# Minibinder design against a cyanobacterial HTH domain-containing protein

The target is a helix-turn-helix (HTH) domain-containing protein from Cyanophyceae, and the sequence used here may be just one domain of it.

Target sequence: MSRHLERLLQLDTLIRSNQRYTAGGLALAVERSDRTVRSDLAFLRDRLNAPLLYSKTKGYHYTDPDWRLPSITLTLFNHSGQRKIITLA

The site is largely hydrophobic. It combines the target's N-terminal helix (L5, L8, L9), a later helical stretch (F43, R47, L48), the loop at L69 to S71, and strands bearing I72, L74, L76, F77, I86 and L88. The binder is a 71-residue, three-helix miniprotein.

Starting design: SEEDERELRRLLRELERLLERERHPGNRRVIRRLIDSYESSFRTAVRDGDEQEIGTLIFLAFKTVEAIENQ

Predicted structure:
């Protein structure tokens, strides 16, 4: 389960790299099957509202380059009492 | 989906376990607020069939657990 969600982070990085990835290219890069990666891309698009598109000239890319994965910022204290700001992306 | 609901409930249980171990009062308040917020939003999203919100909640809950475990 958590490996699925970590893989979404990897795919997001690759998609933003603008390297004209096909689904097969993404699958090779993250070392998973095409089926798994297509399921991941569907999760990004359908569940996280990613503006994901495929075109022959661009491969997989976001049509809105300002879109980001859902994120949250936490302020926590560590063992020494120091304030730590954690941004999740 | 039933798998999504099961995954989010698992993540919320993990946050509860992290809260039990947390001793800093400020951190406990943050974690408690997050758990309550996720639970409330989850119930609303399930009632409304909002698959995008359920997906967002799963992803945010996952990131929250990872951040707290890795501090």
């Amino acid at each position: 389960m958590s490996r699925h969600l970590e893989r979404l982070l990897q795919l997001d990085t690759l998609i933003r790299s603008n390297q004209r990835y096909t689904a097969g290219g993404l699958a090779l890069a993250v070392e998973r099957s095409d089926r798994t990666v297509r399921s991941d891309l569907a999760f990004l698009r359908d569940r996280l509202n990613a503006p994901l598109l495929y075109s022959k000239t661009k491969g997989y890319h976001y049509t809105d380059p300002d879109w980001r994965l859902p994120s949250i910022t936490l302020t926590l204290f560590n063992h020494s009492g120091q304030r730590k700001i954690i941004t999740l992306a | 989906s039933e798998e999504d609901e099961r995954e989010l409930r698992r993540l919320l249980r993990e946050l509860e376990r992290l809260l039990e171990r947390e001793r800093h009062p400020g951190n406990r308040r943050v974690i408690r607020r997050l758990i309550d917020s996720y639970e409330s939003s989850f119930r609303t999203a399930v009632r409304d069939g909002d698959e995008q919100e359920i997906g967002t909640l799963i992803f945010l809950a996952f990131k929250t657990v990872e951040a707290i475990e890795n501090q």

The binder's third helix lies across the site, its second helix meets the target's L74 to F77, and its first helix forms a salt bridge with the target's R47. All structures and outcomes here come from a structure prediction model rather than from measurement, and real binding may differ. Each variant is made from, and compared with, the working design, meaning the best one so far.

## L to P at position 34

The binder's L34, in the second helix, rests against the target's L74. Mutating it to proline is predicted to destabilize the complex, so the starting design stays. The model cannot place this variant on the target with confidence. Proline lacks a backbone amide hydrogen, so it probably disturbs the helix as well as removing a hydrophobic contact.

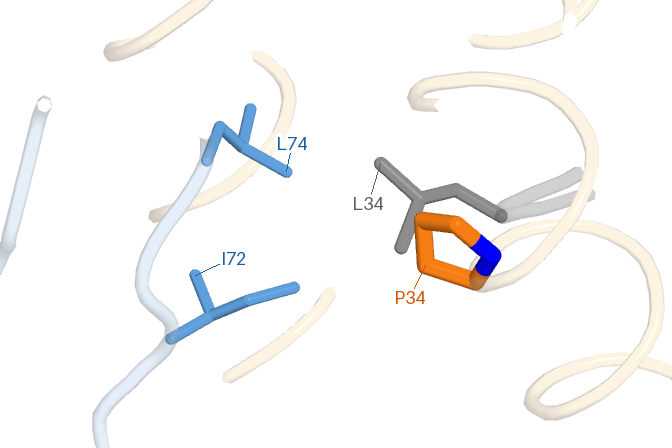
L to P at binder position 34 near target I72 and L74, with the old side chain in gray, the new one in orange and target residues in blue. The close-ups each come from a single predicted structure, whose polar contacts are dashed; the text follows the consensus of the predictions, so the two can differ.

## A to I at position 67

Near the end of the third helix, the binder's A67 touches the target's L88. Isoleucine here is predicted to stabilize the complex, and this variant becomes the working design. I67 keeps that contact and also reaches target L74 and I86, although binder Q71 loses its hold on target L76. The larger, branched side chain likely fills hydrophobic space that alanine leaves open.

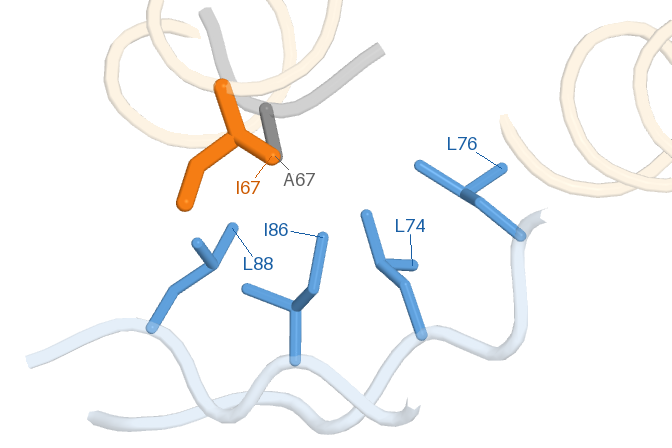
A to I at binder position 67, with target L74, L76, I86 and L88.

## G to N at position 55

The binder's G55, in the third helix, only grazes target F43, R47 and L48. With asparagine in its place, the prediction is a less stable complex, and the mutation is dropped. No reliable binding arrangement emerges. The helix may pass too close to the target here to leave room for a polar side chain.

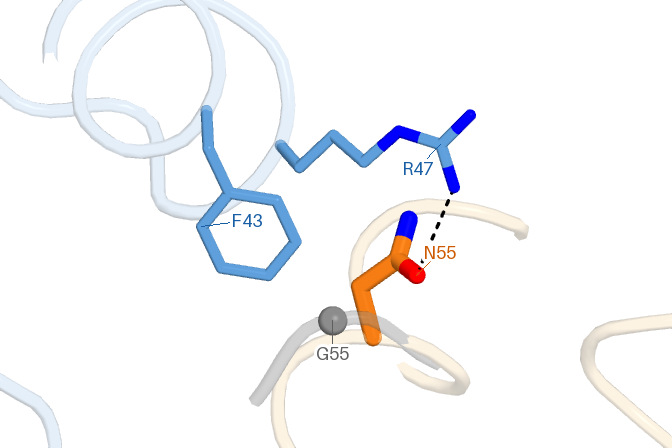
G to N at binder position 55, with target F43 and R47.

## E to R at position 20, K to L at position 63 and Q to N at position 71

The binder's E20, in the first helix, has no lasting target contact. Its K63, in the third helix, lies against target L9 and L88, and its terminal Q71 brushes target L76 and F77. Together, the three mutations are predicted to stabilize the complex greatly, and all enter the working design.

R20 still makes no persistent contact. L63 nestles among target L5, S71, I72, L88 and A89, while N71 meets target L76 and hydrogen-bonds to the backbone of target F77. Binder F59 gains target A89 and binder E66 gains target M1, whereas binder E51, T56 and L60 each give up an interaction. Replacing a charge with leucine in hydrophobic surroundings is a plausible cause, as is the new hydrogen bond, but this variant cannot separate them.

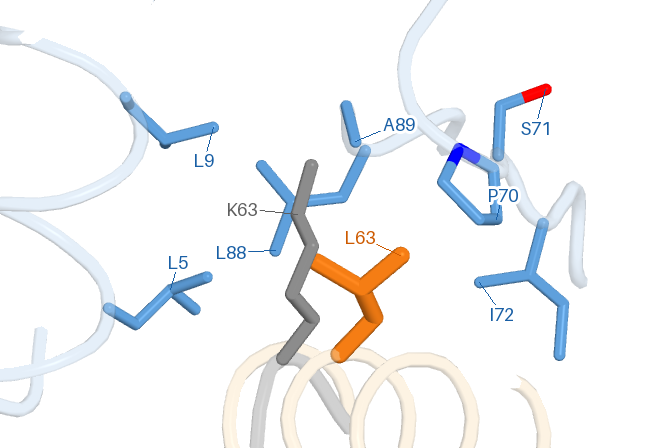
K to L at binder position 63, with target L5, L9, P70, S71, I72, L88 and A89.

## N to D at position 27

In the second helix, the binder's N27 contacts target L76 and F77 and hydrogen-bonds to the latter's backbone. Aspartate is predicted to destabilize the complex and is not kept. D27 shows the same interactions, so the contacts do not explain the result. One possibility is the cost of partly burying a negative charge beside nonpolar residues.

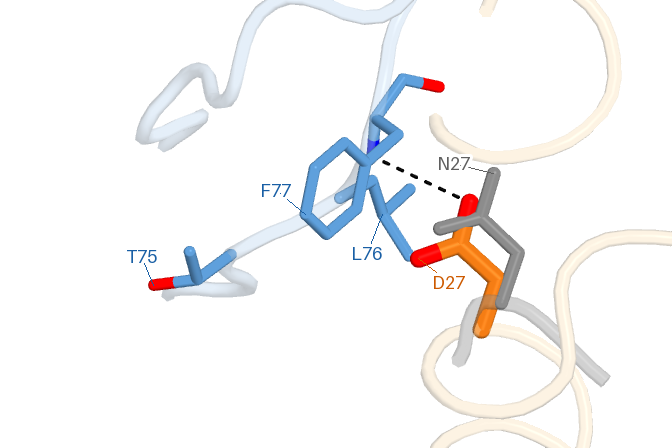
N to D at binder position 27, with target T75, L76 and F77.

## L to Y at position 63

The binder's L63 occupies the pocket formed by target L5, S71, I72, L88 and A89. A large loss of stability is predicted with tyrosine, so leucine remains. Of those target residues, Y63 retains only L88. Binder F59 also loses target A89, and binder E66 loses target L5. The rigid ring probably cannot enter the pocket and displaces its neighbors.

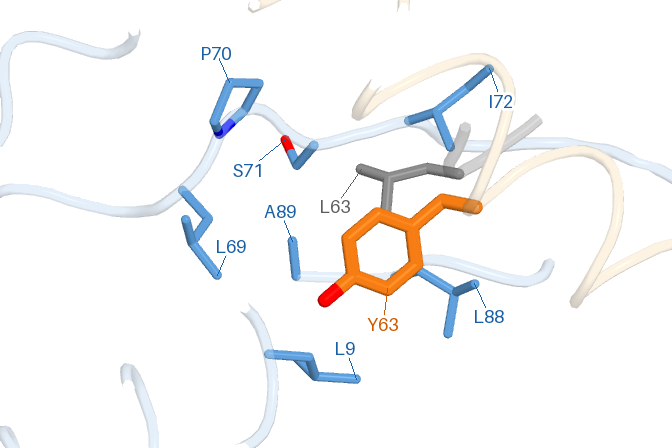
L to Y at binder position 63, with target L9, L69, P70, S71, I72, L88 and A89.

## L to A at position 63

This variant puts alanine in place of the same leucine, which spans the space between the target's N-terminal helix and strands. It is predicted to destabilize the complex severely and is set aside. A63 touches only target L5, and binder E66 trades its contacts with target M1 and L5 for a hydrogen bond to target S2. A methyl group seems too small to fill the pocket.

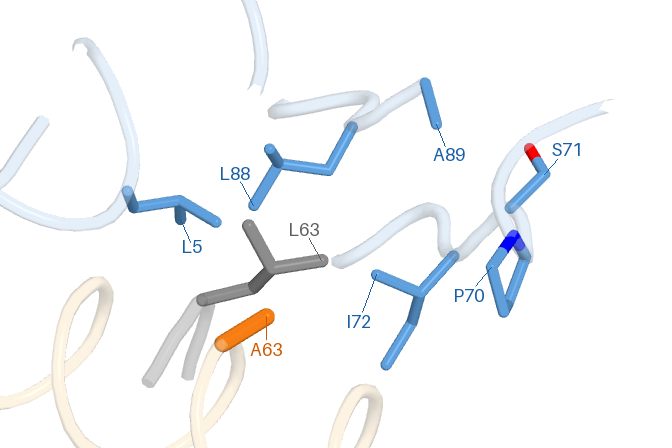
L to A at binder position 63, with target L5, P70, S71, I72, L88 and A89.

## G to E at position 26, T to A at position 64 and I to A at position 67

The binder's G26, in the second helix, has no regular partner on the target. In the third helix, T64 skims target I72 and L74, and I67 sits against target L74, I86 and L88. The combination leaves predicted stability about the same, and the working design is unchanged.

A67 falls back to target L88 alone, and A64 only just reaches target I72. Meanwhile, E26 meets target F77 and binder N71 picks up target N78. These gains may offset the loss of isoleucine, though the individual effects are unresolved.

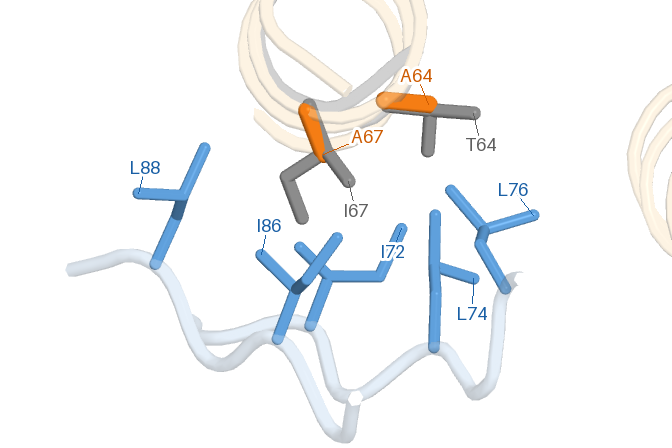
I to A at binder position 67 and T to A at position 64, with target I72, L74, L76, I86 and L88.

## F to V at position 59

From the middle of the third helix, the binder's F59 reaches target L5, L8, L48, L69, P70 and A89. Valine is predicted to destabilize the complex greatly, so phenylalanine stays. V59 keeps target L48 and P70 and adds F43, but loses the rest. It is probably too short to bridge this broad hydrophobic hollow, and it is also less suited to a helix.

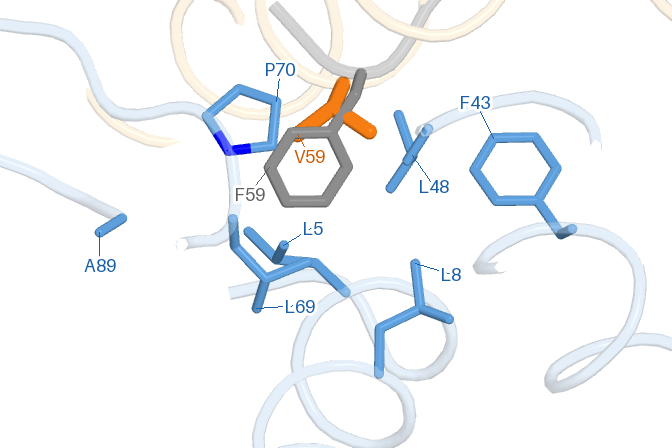
F to V at binder position 59, with target L5, L8, F43, L48, L69, P70 and A89.

## T to R at position 56

The binder's T56, in the third helix, makes only glancing contact with target R47, L48 and P70. Predicted stability is essentially unchanged with arginine, which is not adopted. R56 is just as loosely engaged, suggesting that a long, charged side chain can escape toward solvent here.

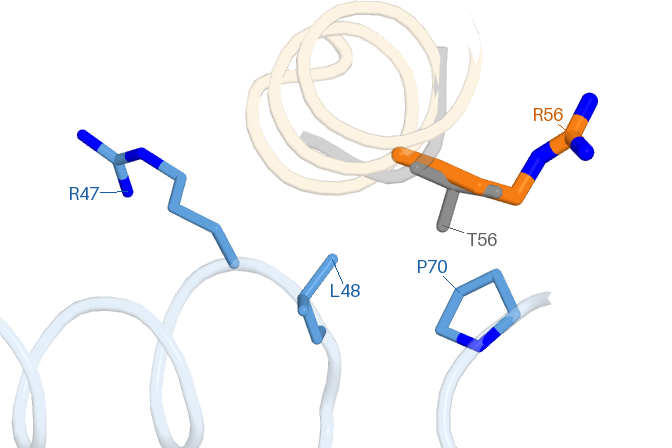
T to R at binder position 56, with target R47, L48 and P70.

## V to I at position 30

The binder's V30, in the second helix, leans on target L76. Isoleucine makes no appreciable difference to predicted stability, and valine is retained. I30 has the same partner, so its extra carbon apparently finds little more to cover.

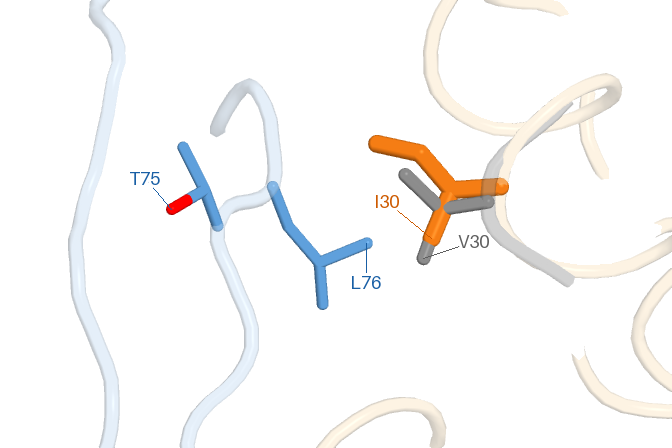
V to I at binder position 30, with target T75 and L76.

## I to M at position 67

The binder's I67 fits against target L74, I86 and L88. Methionine is predicted to destabilize the complex sharply and is not carried forward. M67 keeps these partners and adds target T87, so its own contacts do not account for the loss. Elsewhere, binder F59 loses target A89 and binder L63 loses target S71, while binder T56 and L60 gain contacts with the target's P70 and S71, respectively. The longer side chain may shift the helix out of its best seating.

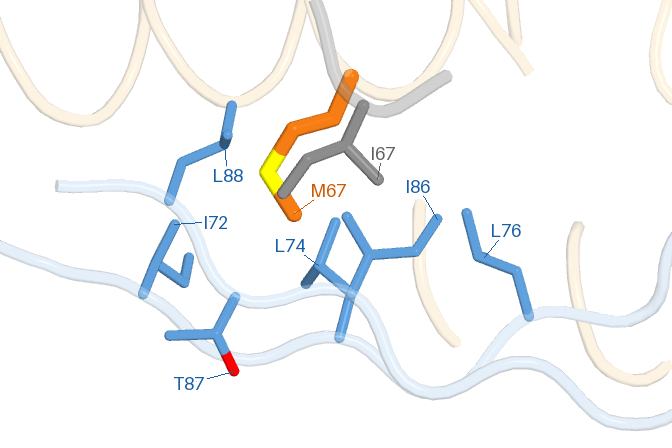
I to M at binder position 67, with target I72, L74, L76, I86, T87 and L88.

## F to M at position 62

In the working design, F62 on the third helix only brushes target H4 and L5. Methionine is predicted to stabilize the complex and joins the working design. M62 settles against target L5, probably because a flexible chain follows this helical surface better than a rigid ring.

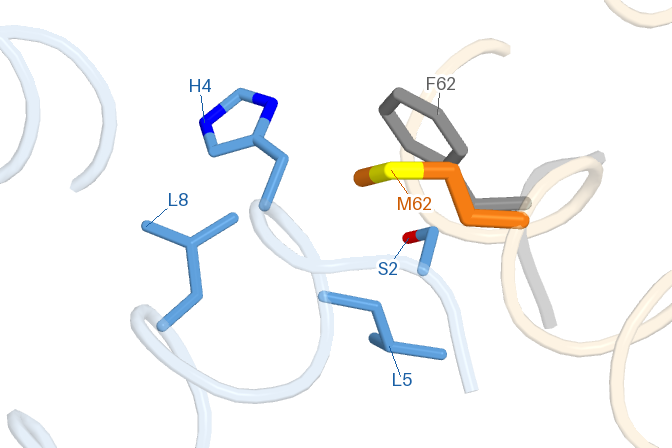
F to M at binder position 62, with target S2, H4, L5 and L8.

## D to E at position 4

The binder's D4, in the first helix, forms a salt bridge with target R47. With glutamate the complex is predicted to be about as stable, so aspartate stays. E4 preserves the bridge and lies more closely along the arginine. Binder E51 also pairs with that arginine, while binder Q52 loses target N49. Either acid seems able to supply the complementary charge.

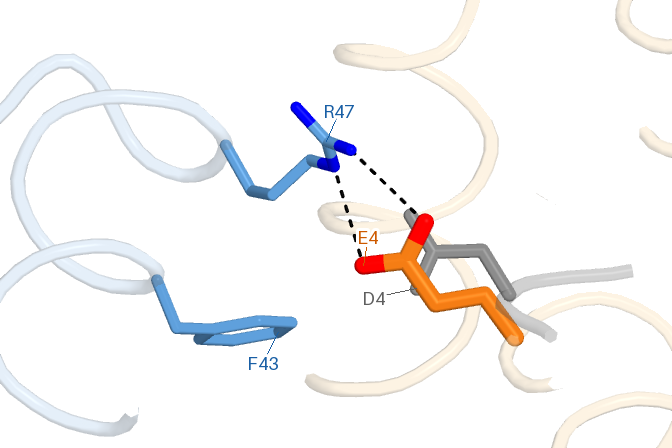
D to E at binder position 4, with target F43 and R47.

## T to R at position 44, T to V at position 56 and M to F at position 62

The binder's T44, in the second helix, has no sustained target contact. Its T56 lightly touches target R47, L48 and P70, and its M62 rests on target L5. This set is predicted to destabilize the complex, and none of it is kept.

R44 remains unengaged, V56 meets target P70, and F62 contacts target H4 instead of L5. Binder E66 gains a hydrogen bond to the backbone of target S2. Losing methionine is a likely contributor, given the earlier single mutation at position 62, but the other two mutations may share the cost.

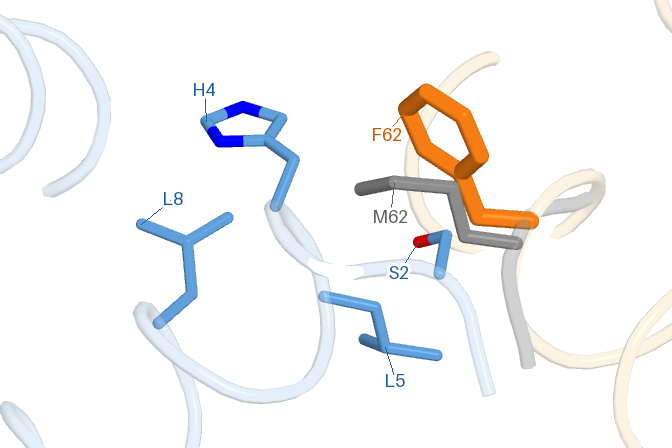
M to F at binder position 62, with target S2, H4, L5 and L8.

## L to F at position 63

The binder's L63 is still enclosed by target L5, S71, I72, L88 and A89. Phenylalanine is predicted to make the complex much less stable, and leucine is kept. F63 holds only target L5 and L88. Binder L60 takes up target S71 and I72, but binder F59 loses target A89 and binder E66 loses target L88. Since phenylalanine lacks tyrosine's hydroxyl, the trouble with both is probably the ring's size and shape.

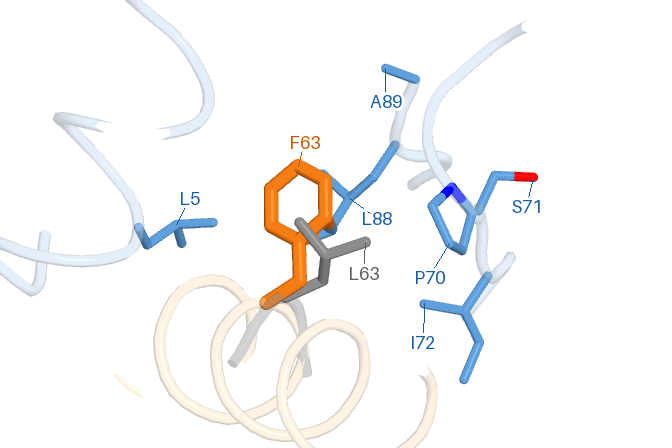
L to F at binder position 63, with target L5, P70, S71, I72, L88 and A89.

## The final design

The best design overall carries five mutations: E to R at position 20, F to M at position 62, K to L at position 63, A to I at position 67 and Q to N at position 71. Its complex is predicted to be far more stable than the starting one, and the interface is modelled with confidence.

Final sequence: SEEDERELRRLLRELERLLRRERHPGNRRVIRRLIDSYESSFRTAVRDGDEQEIGTLIFLAMLTVEIIENN

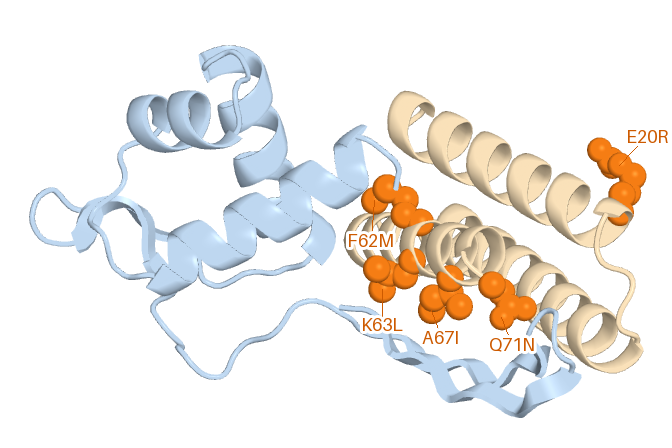
The whole final complex, with the target in pale blue, the binder in pale orange and side chains that differ from the start as orange spheres.

## What this target wants from a binder

The predictions favor a helix presenting closely fitted hydrophobic side chains. At binder position 59, they favor phenylalanine over the much smaller valine, spanning target L5, L48 and the loop at L69 and P70. Position 63 suits leucine, between target L5, I72 and L88, and both alanine and aromatic rings fare much worse. Position 67 suits isoleucine against target L74, I86 and L88, although alanine is tolerated alongside other mutations. Position 62 does better with flexible methionine than with phenylalanine beside target L5.

Around this core, the favored design has binder L34 on target L74 and valine or isoleucine at position 30 on target L76. Neutral asparagines at positions 27 and 71 hydrogen-bond to the backbone of target F77, though the contribution of binder N71 is not isolated. Either acid at position 4 can pair with target R47, and position 56 accepts threonine or arginine.

The predictions also argue against proline at position 34, aspartate at 27, asparagine in place of glycine at 55, and methionine at 67. An added contact is not enough to recommend a mutation, and the seating of binder F59 and L63 is worth checking after any change nearby.